Reshaping a nanobody against a PrtN family protein

The starting design is a 119-residue nanobody set against a largely helical surface of a pyocin activator PrtN family protein from Acinetobacter ursingii.

Target sequence: MNRNEFFQKILIEQFGSPTPLLDEVAKVYYPRLSRPKLLEKARLGKFPFKCFRLGEGQKSPYIVDIFSFAKFLSEKFSDGNSLNTGI

Starting nanobody: QVQLAETGGGLVQPGGARTLSCAASESVSSFFAMGWYRQAPGKPRELVAEIVNTGDTFYGDSLKGRFTISRDNAANTVNLQMNNLAPEDTALYYCNALRFTGDGVNAYWGQGTQVTVSS

Co-folded model of the target and the binder:
Amino acid sequence: MNRNEFFQKILIEQFGSPTPLLDEVAKVYYPRLSRPKLLEKARLGKFPFKCFRLGEGQKSPYIVDIFSFAKFLSEKFSDGNSLNTGI
Amino acid sequence: QVQLAETGGGLVQPGGARTLSCAASESVSSFFAMGWYRQAPGKPRELVAEIVNTGDTFYGDSLKGRFTISRDNAANTVNLQMNNLAPEDTALYYCNALRFTGDGVNAYWGQGTQVTVSS
């Protein structure tokens, strides 16, 4: 199992869906963002994963594309050694 | 500022065992993932083991099941149990931790602890 498949499995198991609500994802990974800031980030496309409104209108909830999230994680972390000059 | 401190390195005979420990200045549960990497002379740094916030673990391909990562929330450490050590395991072992920043991810690294499997 490669790292992308590892992250896909973990995230789908954790949230119970390949397209969970953004609110559910954010409780775990962005616990310090207020809901207004969360929605602002989603509207501006500022998350490292794809997220979409389920329907039309500003009150429709956002969903997260877990595959795009897993891809980001696998790419960011698989060679983090070369990216981390750290200090 | 997050600080990570590795302990448990040193000299070990082939076939021996050793436990590395990584202490964090913040709760180990606050990170998406913590893990161990190693770098031998003349080789690129490689992933040894990683534990994510769900408790799931991932191991580098070359370890052949000899290493086990665990998280101890009470001690606030992430530990690497290494068994049946061989000269190819000689390396500087680094603890790392990963945390989301909204737009991306921050990585934090310890200074490393040397494990030397001597003949």

Residues are numbered sequentially along each chain, not by an antibody scheme. All structures and outcomes here are computed, with changes in binding reflecting how a structure prediction rates each interface.

Each binding loop covers its own patch. In CDR1, Phe32 lies against the target's Phe7, Tyr29 and Leu73. In CDR2, Val52 and Asp56 cover the target's Phe6 and Ile10, Phe58 rests on its Asn2, Arg3 and Phe6, and Glu50 forms a salt bridge with that arginine. In CDR3, Phe100 nestles among the target's Tyr29, Tyr30, Phe69 and Leu73, Leu98 and Val105 meet its Phe77, and Asp103 pairs with its Lys41. Each round makes replacements in the working design, the best nanobody so far, and is compared with it.

What happens in round 1, when Phe32Leu/Phe100Leu trades aromatic rings for leucines in CDR1 and CDR3?

Prediction: The rank is about the same, so the starting design stays. Leu32 keeps the target's Tyr29 and reaches its Phe77, but gives up Phe7 and Leu73. Leu100 also loses Leu73, while the backbone of the binder's Thr101 gains a hydrogen bond to the target's Tyr30. Gains and losses may cancel.

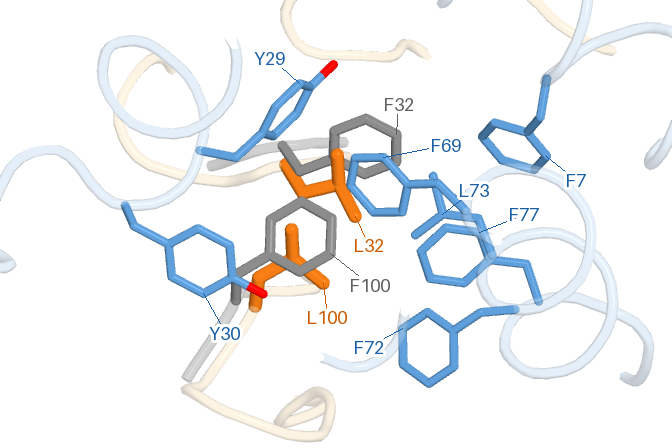
Phe32Leu/Phe100Leu near the target's Phe7, Tyr29, Tyr30 and Leu73, with old side chains gray, new ones orange and target residues blue. These views use one predicted model apiece and draw its polar contacts as dashes; the discussion ignores those that don't recur across predictions.

How does Asp56Ser/Phe58Met, both in CDR2, fare in round 2?

Prediction: It comes out level and is not kept. Ser56 removes a negative charge near the target's Glu13, but also the contact with Phe6 and Ile10. The nanobody shifts, flexible Met58 spreads over the target's Met1, Phe6, Lys9 and Ile10, and the salt bridge from the binder's Glu50 is lost.

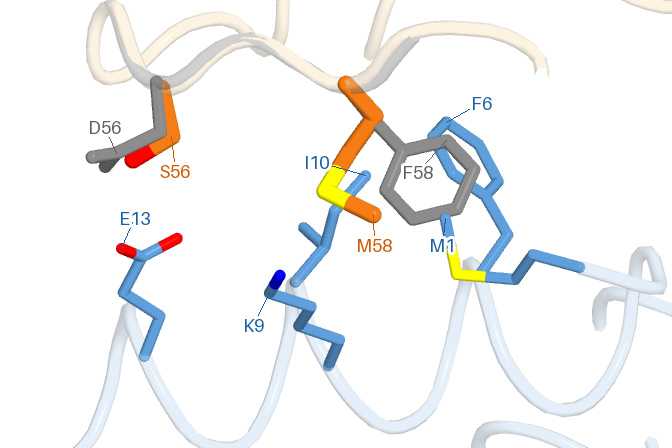
Asp56Ser/Phe58Met by the target's Met1, Phe6, Lys9, Ile10 and Glu13, with the old binder laid onto the new pose.

Round 3 pairs a CDR2 replacement with one in CDR3: what does Phe58Ala/Asp103Met do?

Prediction: The pair underperforms in silico and is dropped. No reliable pose emerges, so only the old contacts can guide us. Alanine is probably too short to cover the target's Phe6, and methionine cannot form a salt bridge with its Lys41. Either could contribute.

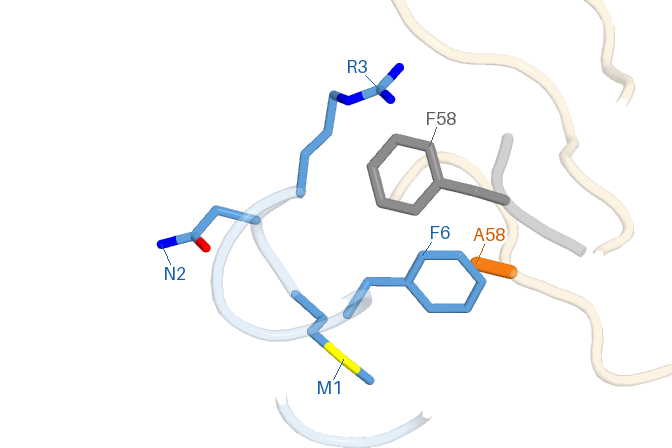
Phe58Ala beside the target's Met1, Asn2, Arg3 and Phe6.

What about Phe58Ile alone, in round 4?

Prediction: The modelled interface holds steady, and the working design is unchanged. Ile58 lets go of the target's Asn2 and Arg3 but keeps Phe6, while the binder's Tyr37 and Asn96 settle against the target's Phe77. A medium-sized hydrophobic side chain appears to be enough at 58.

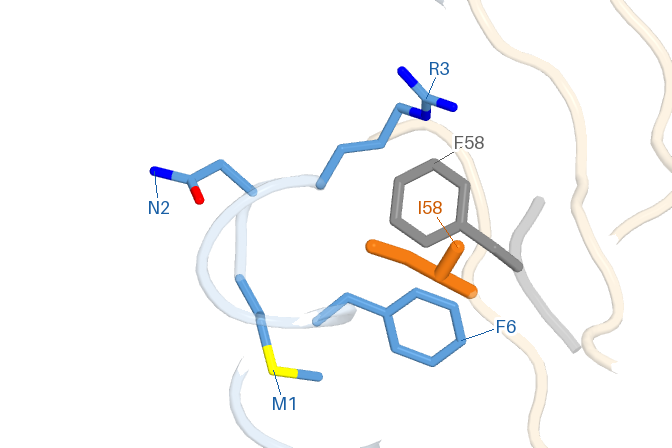
Phe58Ile with the target's Met1, Asn2, Arg3 and Phe6.

Round 5 puts tyrosines into CDR1 and CDR2. Where does Phe32Tyr/Asp56Tyr land?

Prediction: It ranks lower and is set aside, with its placement uncertain. Tyr32 would bring a hydroxyl toward the target's nonpolar Phe7 and Leu73, and Tyr56 would add bulk over its Phe6 and Ile10. We cannot separate the two effects.

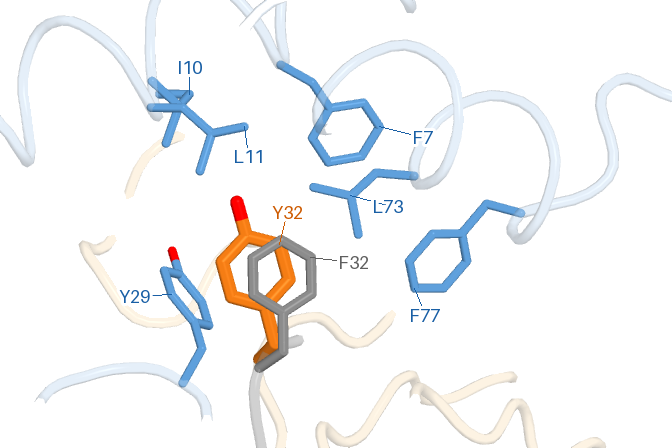
Phe32Tyr among the target's Phe7, Ile10, Leu11, Tyr29, Leu73 and Phe77.

In round 6, what follows when Asp56Pro/Asp103Leu removes two negative charges?

Prediction: The rank hardly moves, and neither replacement is kept. Pro56 covers the target's Phe6 and Ile10 as the aspartate did, with no charge to repel Glu13. Leu103 only grazes the target's Lys41, which suggests that this salt bridge is dispensable, though other changes could mask its loss.

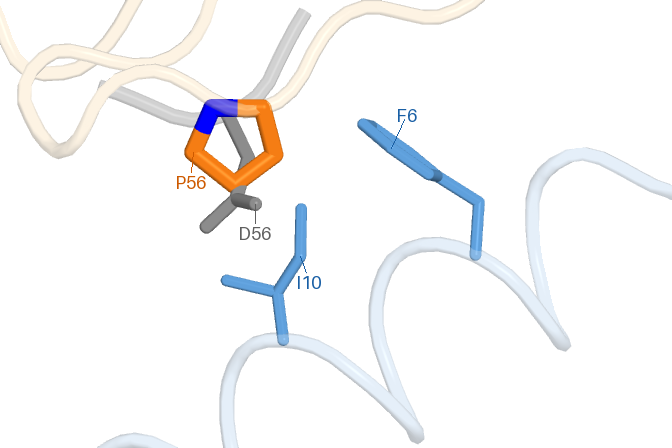
Asp56Pro against the target's Phe6 and Ile10.

Round 7 gives a CDR3 glycine a side chain. What comes of Gly102Met?

Prediction: Computed binding is essentially unchanged, so glycine stays. Where Gly102 just brushed the target's Tyr30 and Lys41, Met102 reaches its Leu33 and makes a backbone hydrogen bond to Lys41. The contacts do not explain why these additions earn nothing.

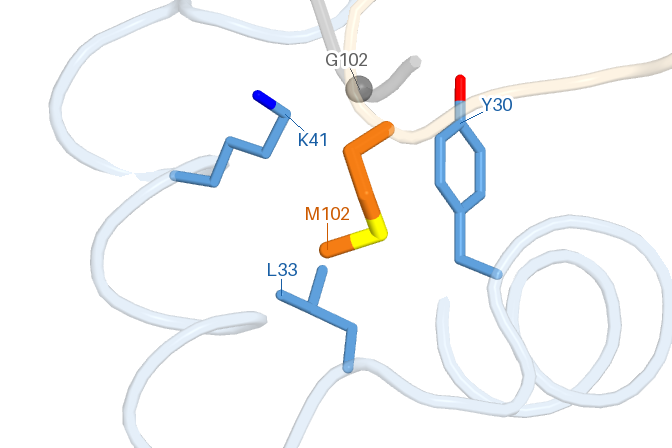
Gly102Met near the target's Tyr30, Leu33 and Lys41.

What does Ala107Leu, near the end of CDR3, do in round 8?

Prediction: It comes out ahead in the prediction and becomes the working design. Ala107 scarcely reached the target's Asn84, whereas Leu107 lies against its Phe77. The pose shifts, and the binder's Leu98 now also meets the target's Lys76. Covering more of the Phe77 ring with a nonpolar side chain is a likely source of the gain.

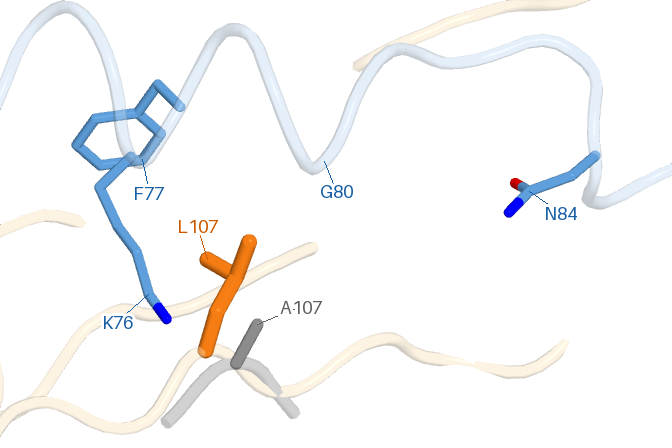
Ala107Leu with the target's Lys76, Phe77, Gly80 and Asn84.

With Leu107 in place, how does round 9 go for Phe32Glu/Asp56Glu?

Prediction: The modelled interface deteriorates sharply, and the pair is discarded. No dependable pose remains. Glu32 would put a charge where a ring met the target's Phe7, Tyr29 and Leu73, and stripping water from an unpaired charge is costly. Glu56 might also bring its charge closer to the target's Glu13.

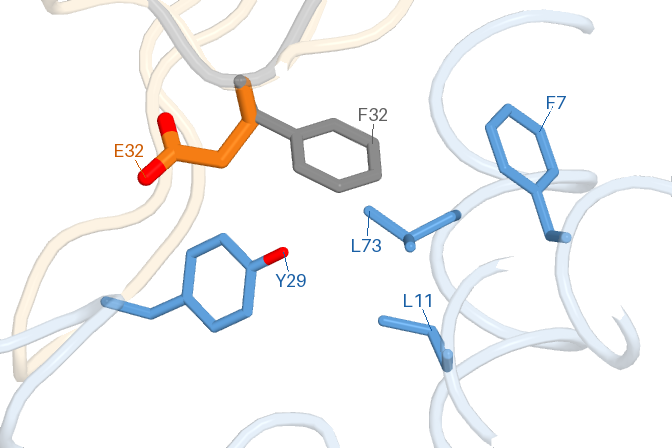
Phe32Glu by the target's Phe7, Leu11, Tyr29 and Leu73, with the variant laid onto the earlier design's pose.

Round 10 takes Phe32Leu by itself. What should we expect?

Prediction: This replacement is predicted to diminish binding, so Phe32 stays. The variant cannot be placed with confidence; leucine may fill the space between the target's Phe7, Tyr29 and Leu73 less well. Yet it was tolerated in round 1, alongside Leu100 and before Leu107, so its cost seems to depend on context.

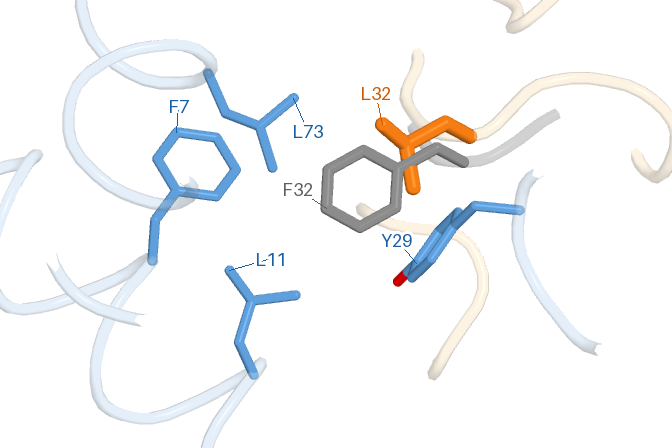
Phe32Leu amid the target's Phe7, Leu11, Tyr29 and Leu73.

How does CDR2 respond to Val52Pro/Asp56Trp in round 11?

Prediction: The variant falls behind in the prediction and is not carried forward. Both original residues covered the target's Phe6 and Ile10, and the new arrangement is unresolved. Proline could distort the backbone at 52, or tryptophan could crowd position 56.

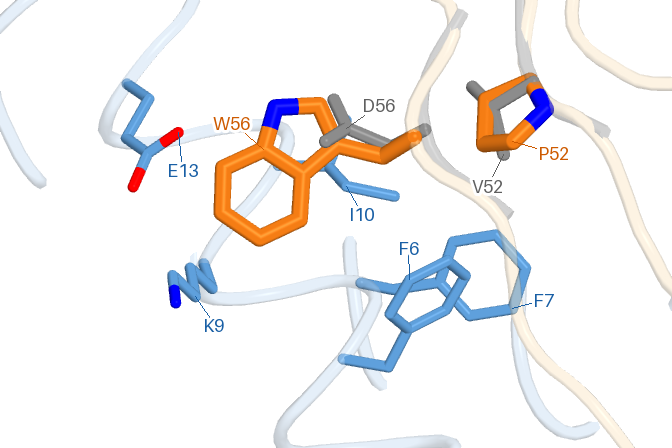
Val52Pro/Asp56Trp beside the target's Phe6, Phe7, Lys9, Ile10 and Glu13.

Round 12 places small polar residues in CDR3. What is the result of Asn96Ser/Phe100Thr?

Prediction: It ranks lower, lacks a trustworthy pose and is dropped. Asn96 had only slight contact with the target's Phe77, whereas Phe100 sat among its Tyr29, Tyr30, Phe69 and Leu73. Threonine would leave much of that hydrophobic patch bare, making it the likelier cause, though it is not tested alone.

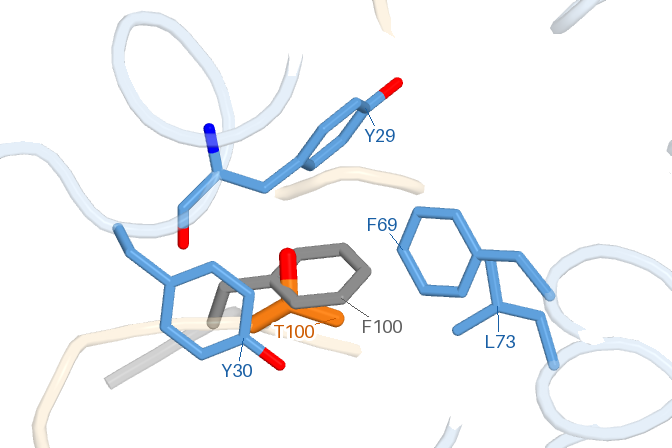
Phe100Thr facing the target's Tyr29, Tyr30, Phe69 and Leu73.

And Phe32Ser, in CDR1, for round 13?

Prediction: It underperforms in silico by a wide margin, and Phe32 is retained. There is no convincing pose to inspect, but small, polar serine can hardly replace a ring against the target's Phe7, Tyr29 and Leu73. Its penalty exceeds leucine's on the same working design, suggesting that nonpolar bulk matters here.

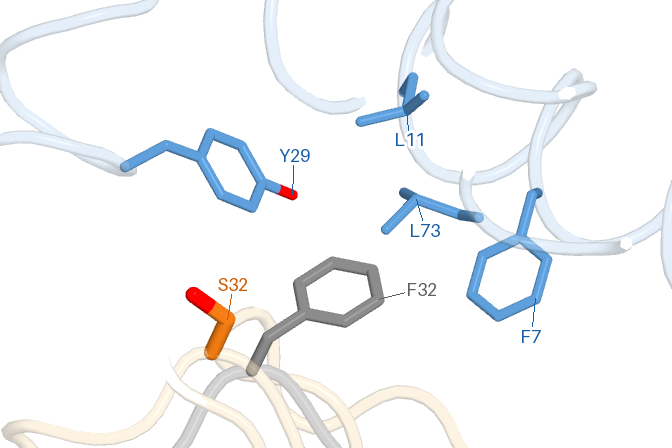
Phe32Ser near the target's Phe7, Leu11, Tyr29 and Leu73.

What does round 14 show for Phe100Met/Asp103Glu in CDR3?

Prediction: The two designs are roughly tied, so the working design stands. Met100 keeps the target's Tyr29, Tyr30 and Phe69 and loses Leu73, just as leucine did. Position 100 seems to need a sizeable hydrophobic side chain, though not necessarily a ring. Asp103 only skims the target's Lys41 in this pose, and the longer Glu103 does likewise.

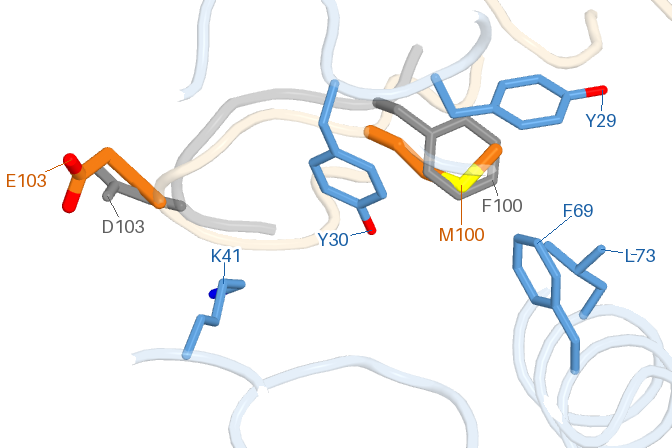
Phe100Met/Asp103Glu with the target's Tyr29, Tyr30, Lys41, Phe69 and Leu73.

Round 15 shortens side chains in CDR2 and CDR3. How does Phe58Ala/Leu98Val compare?

Prediction: The modelled interface deteriorates, and both are left behind. With the pose in doubt, we can only infer that Val98 falls short of the target's Leu73, Lys76 and Phe77, or that Ala58 uncovers its Phe6. Both variants carrying Ala58 have ranked lower, but each had a second replacement.

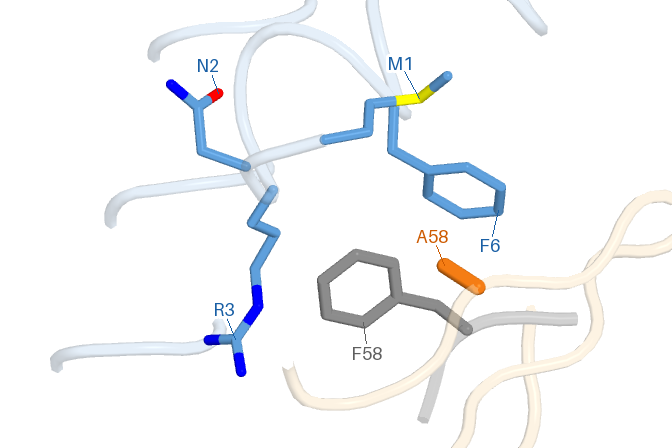
Phe58Ala next to the target's Met1, Asn2, Arg3 and Phe6.

In round 16, what happens with Ala33Ser/Phe58Leu, in CDR1 and CDR2?

Prediction: The pair is predicted to boost binding greatly and joins the working design. Ser33 has less contact with the target's Phe77 than alanine had, and Leu58 keeps its Arg3 and Phe6 but releases Asn2. The new contacts arise nearby: the binder's Glu50 meets the target's Phe77, Val52 reaches its Phe7, and Asn53 hydrogen bonds to its Tyr29. CDR2 may be seated better, but neither replacement can be credited alone.

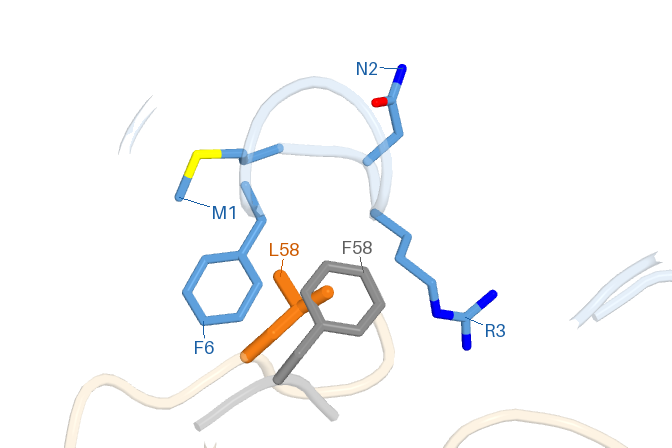
Phe58Leu alongside the target's Met1, Asn2, Arg3 and Phe6.

Round 17 enlarges one CDR3 side chain and trims another. What does Thr101Leu/Val105Ala bring?

Prediction: It outperforms the working design in silico and takes its place. Neither threonine nor leucine at 101 touches the target steadily. Ala105 keeps the target's Phe72 and Lys76, but loses Leu73 and a backbone hydrogen bond to Lys76. Meanwhile the binder's Phe100 exchanges Leu73 for the target's Pro48 and Phe72, and the backbone of Gly102 hydrogen bonds to the target's Tyr30. The gain may come from the loop resettling, driven by either replacement or both.

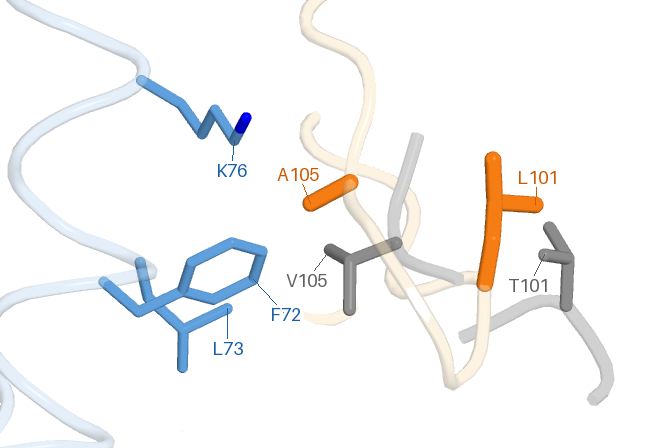
Thr101Leu/Val105Ala with the target's Phe72, Leu73 and Lys76.

The best design overall therefore carries Ala33Ser/Phe58Leu/Thr101Leu/Val105Ala/Ala107Leu. It ranks far higher than the start, and its interface is predicted with confidence.

Final nanobody: QVQLAETGGGLVQPGGARTLSCAASESVSSFFSMGWYRQAPGKPRELVAEIVNTGDTLYGDSLKGRFTISRDNAANTVNLQMNNLAPEDTALYYCNALRFLGDGANLYWGQGTQVTVSS

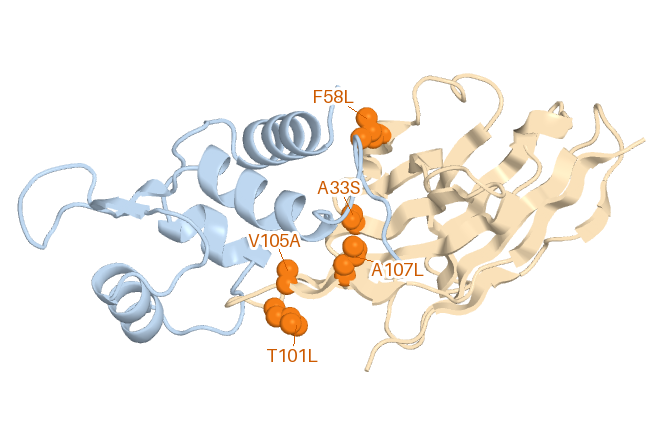
The whole final complex, with the target pale blue, the binder pale orange and side chains that differ from the start as orange spheres.

What, then, does this target want? The predictions favor nonpolar cover for its aromatic residues. On the binder, that means phenylalanine at 32, against the target's Phe7, Leu11, Tyr29 and Leu73, and a large hydrophobic residue at 100, against its Tyr29, Tyr30 and Phe69. Leucines at 98 and 107 cover the target's Phe77, with Leu107 the only gain traced to a single replacement. Over the target's Phe6 and Ile10, the favored design has Val52, a compact residue at 56 and a medium hydrophobic one at 58. Ser33 with Leu58, and Leu101 with Ala105, are supported only as pairs, while the charge at 103 appears optional.

Above all, the predictions argue against a small polar or charged residue at 32. Less certainly, because these came with other replacements, they disfavor tyrosine at 32, proline at 52, glutamate or a bulky ring at 56, alanine at 58, valine at 98 and threonine at 100.